The starting design was an 83-residue minibinder set against the DNA repair protein RadC from Cohnella.

Target sequence: MLKINHCIPKRVDVVKVKLVREKSFLSLQNVGSPEEAHQLLRKFIQFELDREYFLLLCLDTKNRPTTIQVIAVGTLDSVLIHPREVYKTAILANAASIICAHCHPSGDPEPSPEDLKITRRLMRTGTIIGISLLDHLILGTDNNYISFKETGLMELQNPPNSGK

Starting binder sequence: MSREEYEERLRRAIEAGDAEEVARVLREMFEDLGAPSVAVVFKRPDGTTRKAYALGEGNPEVAAKNRLRRAKESTEIVEIRYR

Co-folded model of the target and the binder:
């Protein structure tokens, strides 16, 4: 009986995965409220809002900030964010939870329909992955911001119990 | 009810500290006017402003409690806005 071997050798890479630290700063601030998250994020970013930034803040189990990343920098009326870009860093940083933020070049933190859409996508992804999105902040001028947590939107990612 | 009537009712509920009435007005505004959001702009003692938002897709009871917390930190309501 003739044995036919159809195996073509395939390259199998052996890899490691890690985050590369760009820089660091010290923080004494735990992030237990939207106001505390806002203060930390303002300290991190320079306040020139000529384009949109999307920021990821990773927290440990005690709500201490561990990692900040600029996920995207867009043109004045667009930022393209996919949950994979947010959560790959969150996973690699061993985040217990995350907070996201972005700014509007107009200086008005009023949520857009696109802001609601991406927030809900990130909430659903976080529930599946087990890294909760605690809040999404939109930063405006004059130290103004919106917290989606303060609107009650974030409550959907914490299912009430398994019996329902 | 008109936009202006809802705004006046919301202002009165916030000034009275009535969380249940604030939530009720917000719910009715979203249902009746169809607006996706309502913002209340508060003026703080240091002269700065703070915006507090309620979303039609949010939870009006949570938004109401946050409205009242912001009101306690503030000297006046500068504006009520919705779209």

All the structures and outcomes described here were predicted by computation, and none was measured at the bench.

The binder sat on the target mainly through its second strand, the loop after it and its third helix. On that strand, Tyr53 lay against the target's Pro109, Glu110, Pro111 and Ile146, and Leu55 against its Phe148 and Thr151. In the loop, Glu57 formed a salt bridge with target Arg120, while Asn59 made a backbone-to-backbone hydrogen bond with target Thr151. From the helix, Val62 rested on target Thr151 and Gly152, and Asn66, Arg69 and Arg70 met target Glu150. The binder's Ser37, Lys51, Arg81 and Arg83 engaged an acidic target loop carrying Asp108 and Glu110.

## Variant 1: positions 36, 46 and 79

Changing the binder's Pro36 to Lys, Asp46 to Asn and Glu79 to Lys left it a stronger binder in the prediction. Positions 36 and 79 lay on the first and third strands and position 46 in a loop, and none held a lasting contact with the target before or after. The added positive charge may have suited the acidic site, but the contacts did not explain the gain, and no single change could be credited. All three were carried forward.

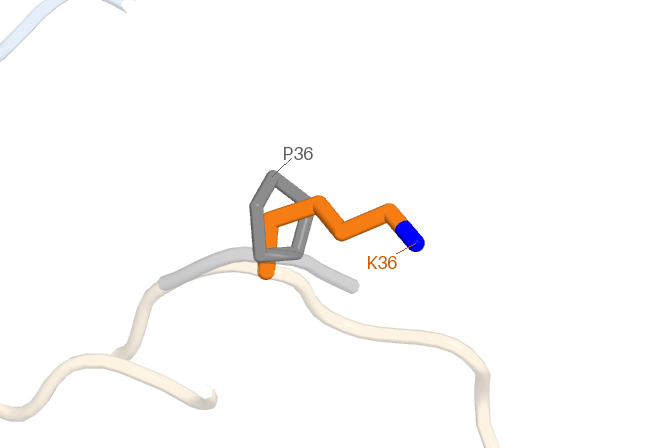
Pro36 to Lys, with the old side chain in gray and the new in orange; target residues, blue in the close-ups, are too distant to appear here. Dashes in these pictures mark polar contacts in a single prediction; some don't hold up in repeat predictions, and the text doesn't count them.

## Variant 2: position 49

Predicted binding strength for the Thr49 to Gly variant seemed far lower than for the best design so far. Thr49, on the second strand, had only grazed target Asn144, yet with glycine the binder could not be placed reliably. Threonine favors strands while glycine loosens them, so the loss may have come through the binder's own fold. Thr49 stayed.

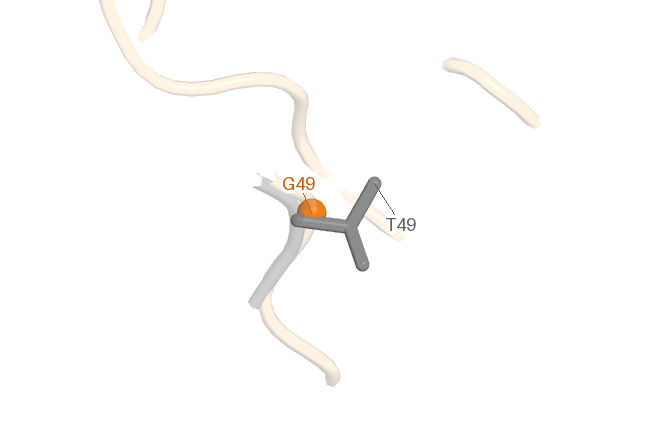
Thr49 to Gly, laid onto the earlier design's pose, with no target residue near enough to draw.

## Variant 3: position 58

The Gly58 to Gln variant was expected to bind far less tightly than the best design so far. This loop glycine had lightly brushed target Thr151, Gly152 and Leu153, and with glutamine no trustworthy complex emerged. There may have been no room for a side chain, or the loop may have needed the backbone angles that glycine readily adopts. The change was dropped.

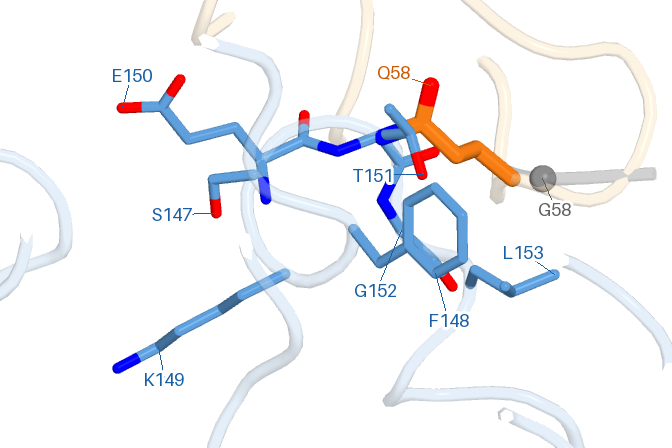
Gly58 to Gln, laid onto the earlier design's pose, beside target residues Ser147 through Leu153.

## Variant 4: position 70

Owing to the change of Arg70 to Glu, the modelled complex strengthened. On the third helix, Arg70 had formed salt bridges with target Glu35 and Glu150 and a hydrogen bond with target Tyr145, whereas the glutamate held no persistent contact. Meanwhile, the binder's Arg44 gained a salt bridge to Glu35. Giving up good contacts would ordinarily seem costly, but removing one arginine may have let another settle into a better position. Glu70 was carried forward.

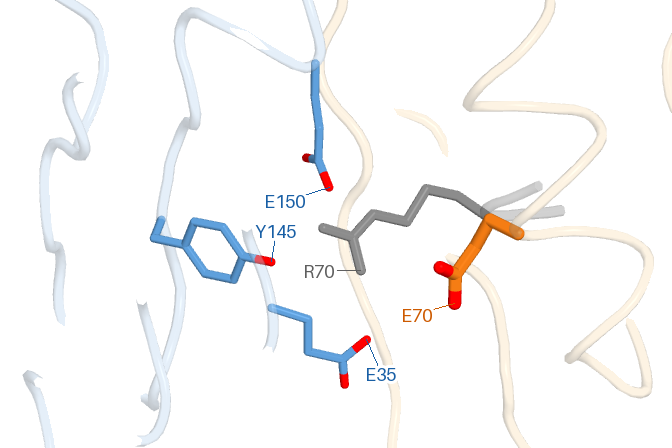
Arg70 to Glu, with target Glu35, Tyr145 and Glu150.

## Variant 5: position 44

Changing Arg44 to Tyr left the design a far weaker predicted binder. This first-strand arginine had supplied the new salt bridge to target Glu35, and with tyrosine the binder's placement became uncertain. A neutral ring could not replace the charge pairing, which probably mattered all the more with Arg70 gone. Arg44 was retained.

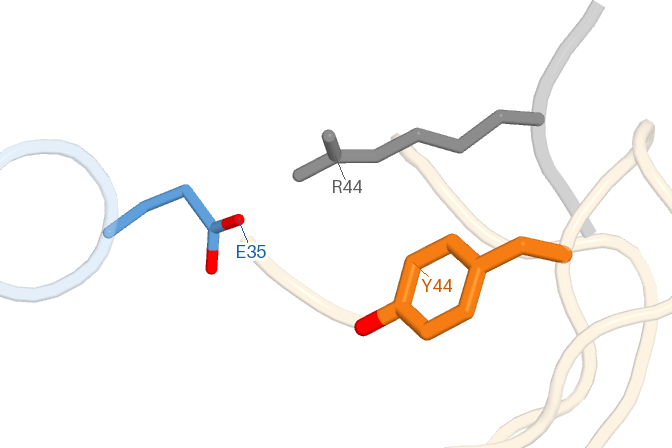
Arg44 to Tyr, with target Glu35.

## Variant 6: position 74

Computed binding strength for the Ser74 to Ala variant seemed about level with the best design so far. Neither side chain at this loop position kept in touch with the target, so the hydroxyl appeared dispensable. Elsewhere, binder Glu70 came near the like-charged target Glu150, with no evident net cost. The design kept Ser74.

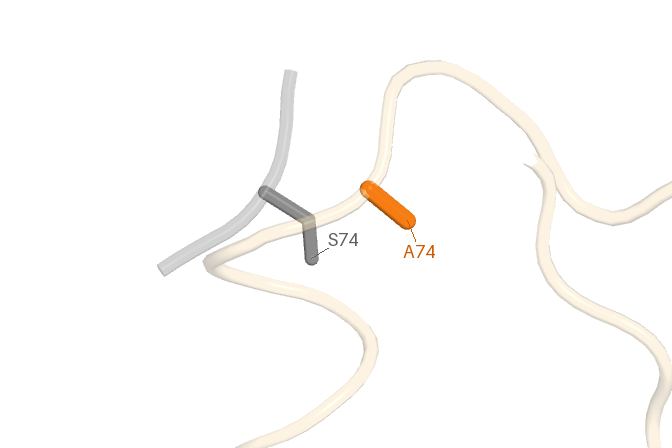
Ser74 to Ala, with no target residue within drawing range.

## Variant 7: positions 50, 58 and 83

The variant combining Arg50 to His, Gly58 to Glu and Arg83 to Asn was expected to bind much less tightly than the best design so far. By this stage, Arg50 on the second strand lay against target Tyr145, hydrogen-bonded to it and formed a salt bridge with target Glu150. Arg83 on the third strand paired with target Asp108 and Glu110, and Gly58 skimmed target Thr151, Gly152, Leu153 and Leu156.

The variant had no dependable bound arrangement. Losing either arginine or crowding the loop with an acid could each have done harm, but their effects could not be separated. None of the changes was kept.

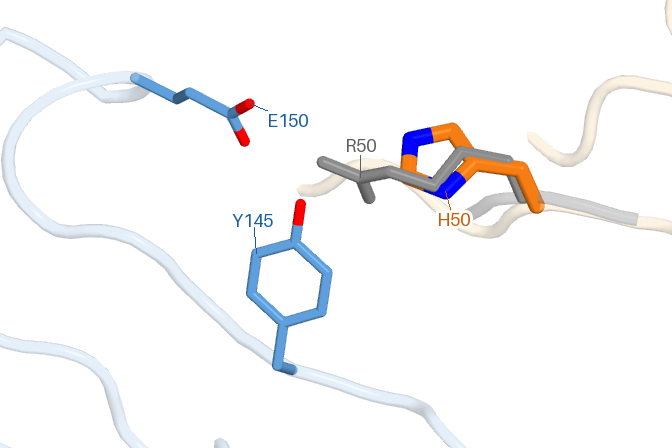
Arg50 to His, laid onto the earlier design's pose, with target Tyr145 and Glu150.

## Variant 8: position 55

With Leu55 changed to Arg, the predicted complex weakened sharply. The leucine had nestled against target Pro111, Ile146 and Thr151, while the arginine variant could not be positioned with confidence. A long, charged side chain was probably a poor match for this largely nonpolar patch, where it would have had to shed water. Leu55 stayed.

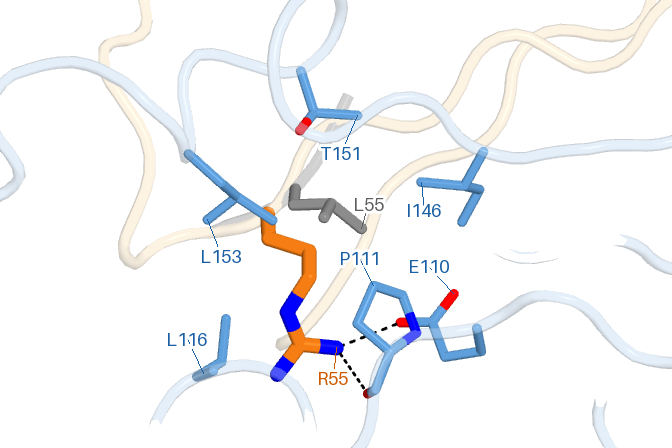
Leu55 to Arg, with target Glu110, Pro111, Leu116, Ile146, Thr151 and Leu153.

## Variant 9: position 57

Changing Glu57 to Ile made the design a stronger binder as modelled. The loop glutamate had leaned on target Leu116 and formed a salt bridge with target Arg120. Isoleucine gave up that bridge and lay against both Leu116 and Leu153 of the target, suggesting that covering these leucines was worth more than the charge pair. Elsewhere, binder Asn66 stopped packing against target Glu150, and binder Glu70 drew close to that same acid. Ile57 was carried forward.

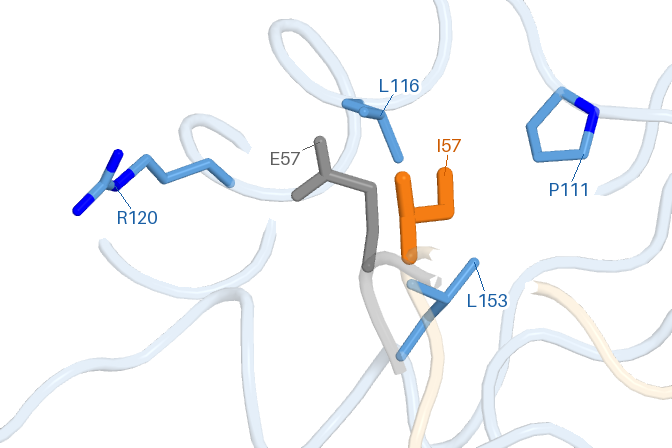
Glu57 to Ile, with target Pro111, Leu116, Arg120 and Leu153.

## Variant 10: position 43

Predicted binding strength for the Lys43 to Leu variant fell far below that of the best design so far. Lys43, on the first strand, had no stable contact with the target, yet the leucine variant lacked a reliable placement. The contacts offered no explanation, although the lysine's charge or polarity may have served the binder's fold or its overall attraction to the target. The change was discarded.

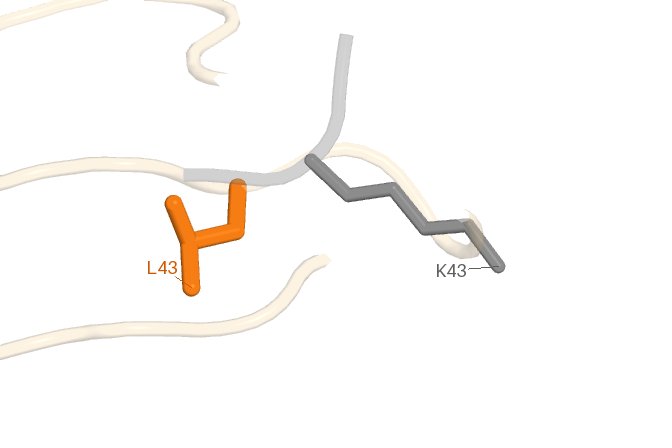
Lys43 to Leu, laid onto the earlier design's pose, with no target residue close enough to show.

## Variant 11: position 55 again

The Leu55 to Val variant was expected to bind far less tightly than the best design so far. Leucine had reached target Pro111, Ile146 and Thr151. Valine kept Thr151 and picked up target Leu153 but lost Pro111 and Ile146, and the hydrogen bond from binder Ser37 to target Glu110 also disappeared. Taken with the arginine result, this suggested that the position needed leucine's reach and shape as well as its nonpolar character. Leu55 was retained.

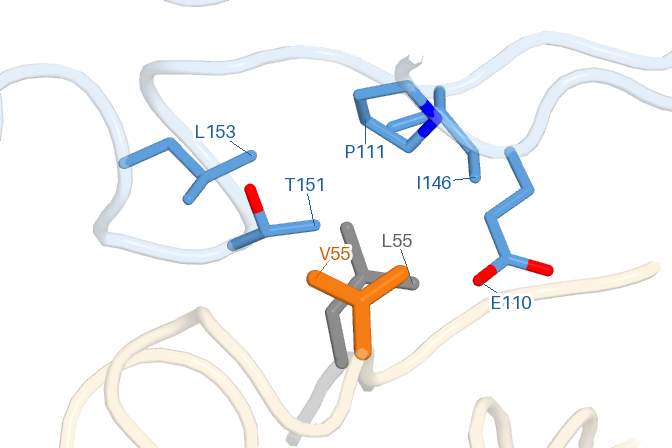
Leu55 to Val, with target Glu110, Pro111, Ile146, Thr151 and Leu153.

## Variant 12: position 36 again

Owing to the change of Lys36 to Tyr, the computed complex weakened greatly. The lysine by now made glancing contact with target Glu110, and tyrosine left the binding arrangement unresolved. Lost charge may have contributed, but uncharged proline had been tolerated here at the start, so the bulky ring was also a plausible cause. Lys36 stayed.

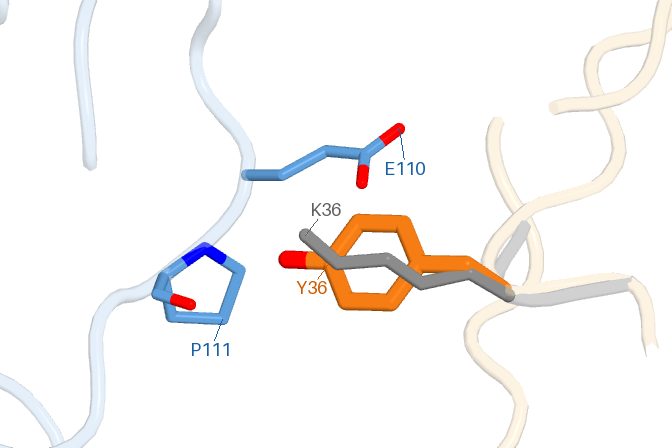
Lys36 to Tyr, laid onto the earlier design's pose, with target Glu110 and Pro111.

## Variant 13: position 67

Changing Arg67 to Phe left the design a stronger predicted binder. Neither residue at this third-helix position made sustained contact with the target. The neighboring Asn66 regained its packing against target Glu150 while losing its hydrogen bond to that residue's backbone, and binder Glu70 came near the like-charged target Glu35. These shifts did not clearly account for the gain, which may have come from how the helix sat within the binder. Phe67 was carried forward.

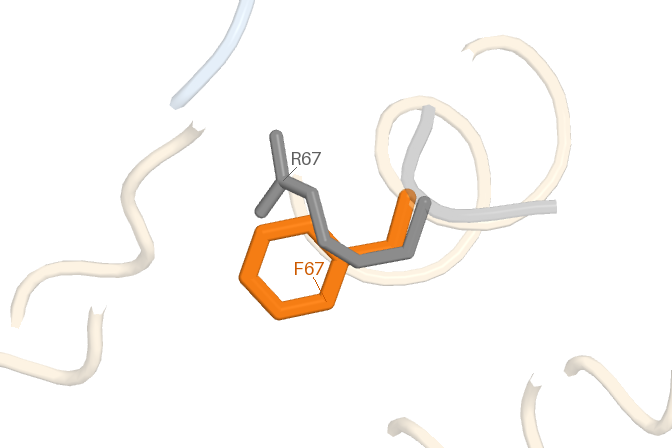
Arg67 to Phe, with no target residue near enough to appear.

## Variant 14: position 43 again

Modelled binding strength for the Lys43 to Arg variant seemed on a par with the best design so far. Like lysine, arginine formed no regular contact with the target. Its tolerance here, where leucine had been so costly, was consistent with a preference for a positive or at least polar side chain. Lys43 remained.

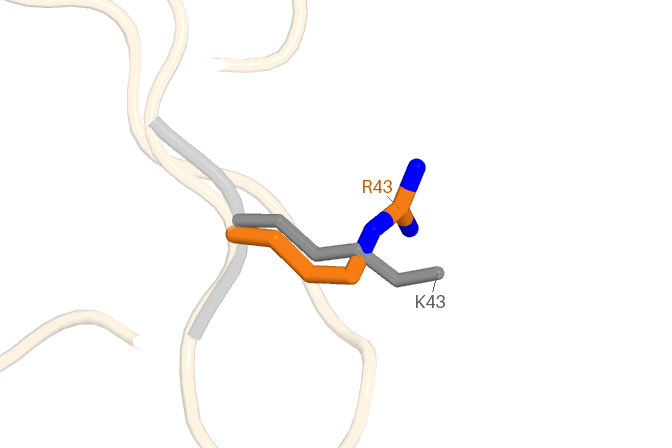
Lys43 to Arg, with the target too distant to draw.

## Variant 15: position 53

The Tyr53 to Leu variant was predicted to hold the target much less tightly than the best design so far. The tyrosine had spanned target Pro109 and Ile146, whereas leucine touched only Ile146, and binder Ser37 lost its hydrogen bond to target Glu110. Aromatic rings often stack well on proline, and this one may have helped hold the acidic target loop against the binder. Tyr53 was kept.

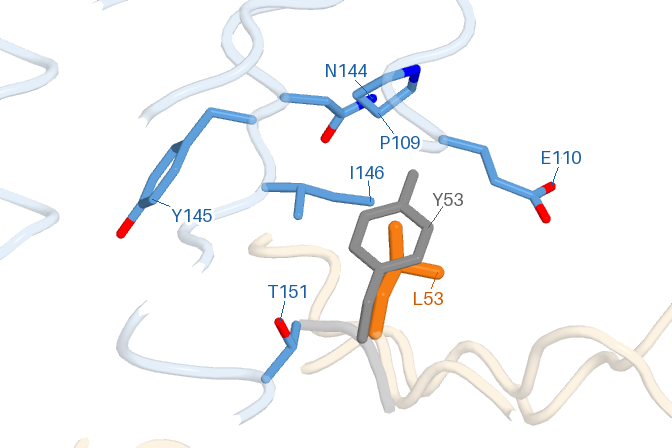
Tyr53 to Leu, with target Pro109, Glu110, Asn144, Tyr145, Ile146 and Thr151.

## Variant 16: position 62

With Val62 changed to Arg, the modelled complex weakened. Valine had rested on target Thr151 and Gly152. Arginine preserved those contacts, added packing against target Glu150 and formed a salt bridge with target Glu155, but binder Lys51 lost its contact with target Asn144. The larger side chain may have nudged the binder out of its preferred seat, outweighing the local gains. Val62 stayed.

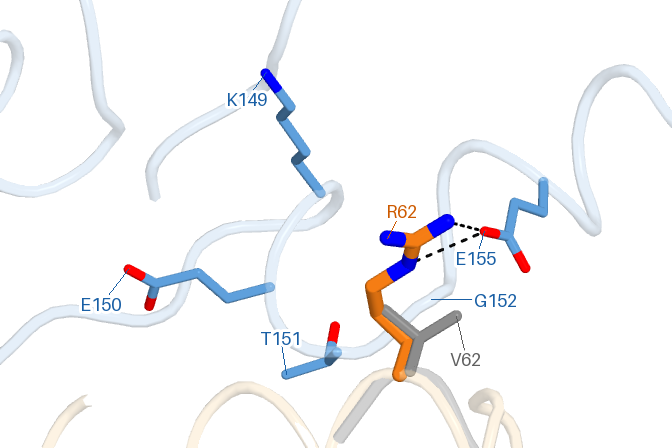
Val62 to Arg, with target Lys149, Glu150, Thr151, Gly152 and Glu155.

## The best design overall

The best design was variant 13, which carried Pro36 to Lys, Asp46 to Asn, Glu57 to Ile, Arg67 to Phe, Arg70 to Glu and Glu79 to Lys. It was predicted to bind far better than the starting design, and its interface was modelled with confidence.

Final binder sequence: MSREEYEERLRRAIEAGDAEEVARVLREMFEDLGAKSVAVVFKRPNGTTRKAYALGIGNPEVAAKNFLREAKESTEIVKIRYR

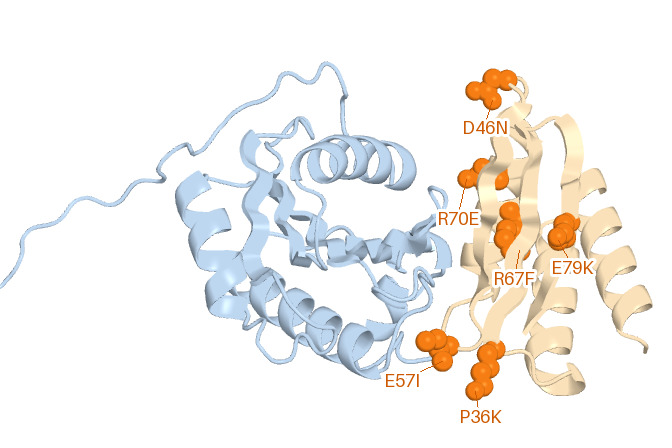
The whole final complex, with the target in pale blue, the binder in pale orange and the side chains that differ from the start as orange spheres.

## What this target wanted from a binder

The predictions favored a closely fitted nonpolar center: an aromatic ring at binder position 53 against target Pro109 and Ile146, leucine at 55 against target Pro111, Ile146, Thr151 and Leu153, and isoleucine at 57 over target Leu116 and Leu153. Beside target Thr151 and Gly152, they preferred glycine at 58 and a compact valine at 62. Binder Asn59 hydrogen-bonded to target Thr151 and Glu155, and binder Ser37 to target Glu110, though neither was varied.

Around that center, the favored design met the target's acids with arginines: Arg44 at target Glu35, Arg50 at target Glu150, and Arg83 at target Asp108 and Glu110. Of these, only Arg44 was tested alone. Positive charge was not preferred everywhere, since Phe67 and Glu70 each did better than arginine, for reasons the contacts left uncertain.

The predictions argued against shortening or charging position 55, removing the ring at 53, adding a large side chain at 58, placing arginine at 62 or giving up Arg44. They also disfavored tyrosine at 36, leucine at 43 and glycine at 49, so even strand positions with little or no target contact called for care.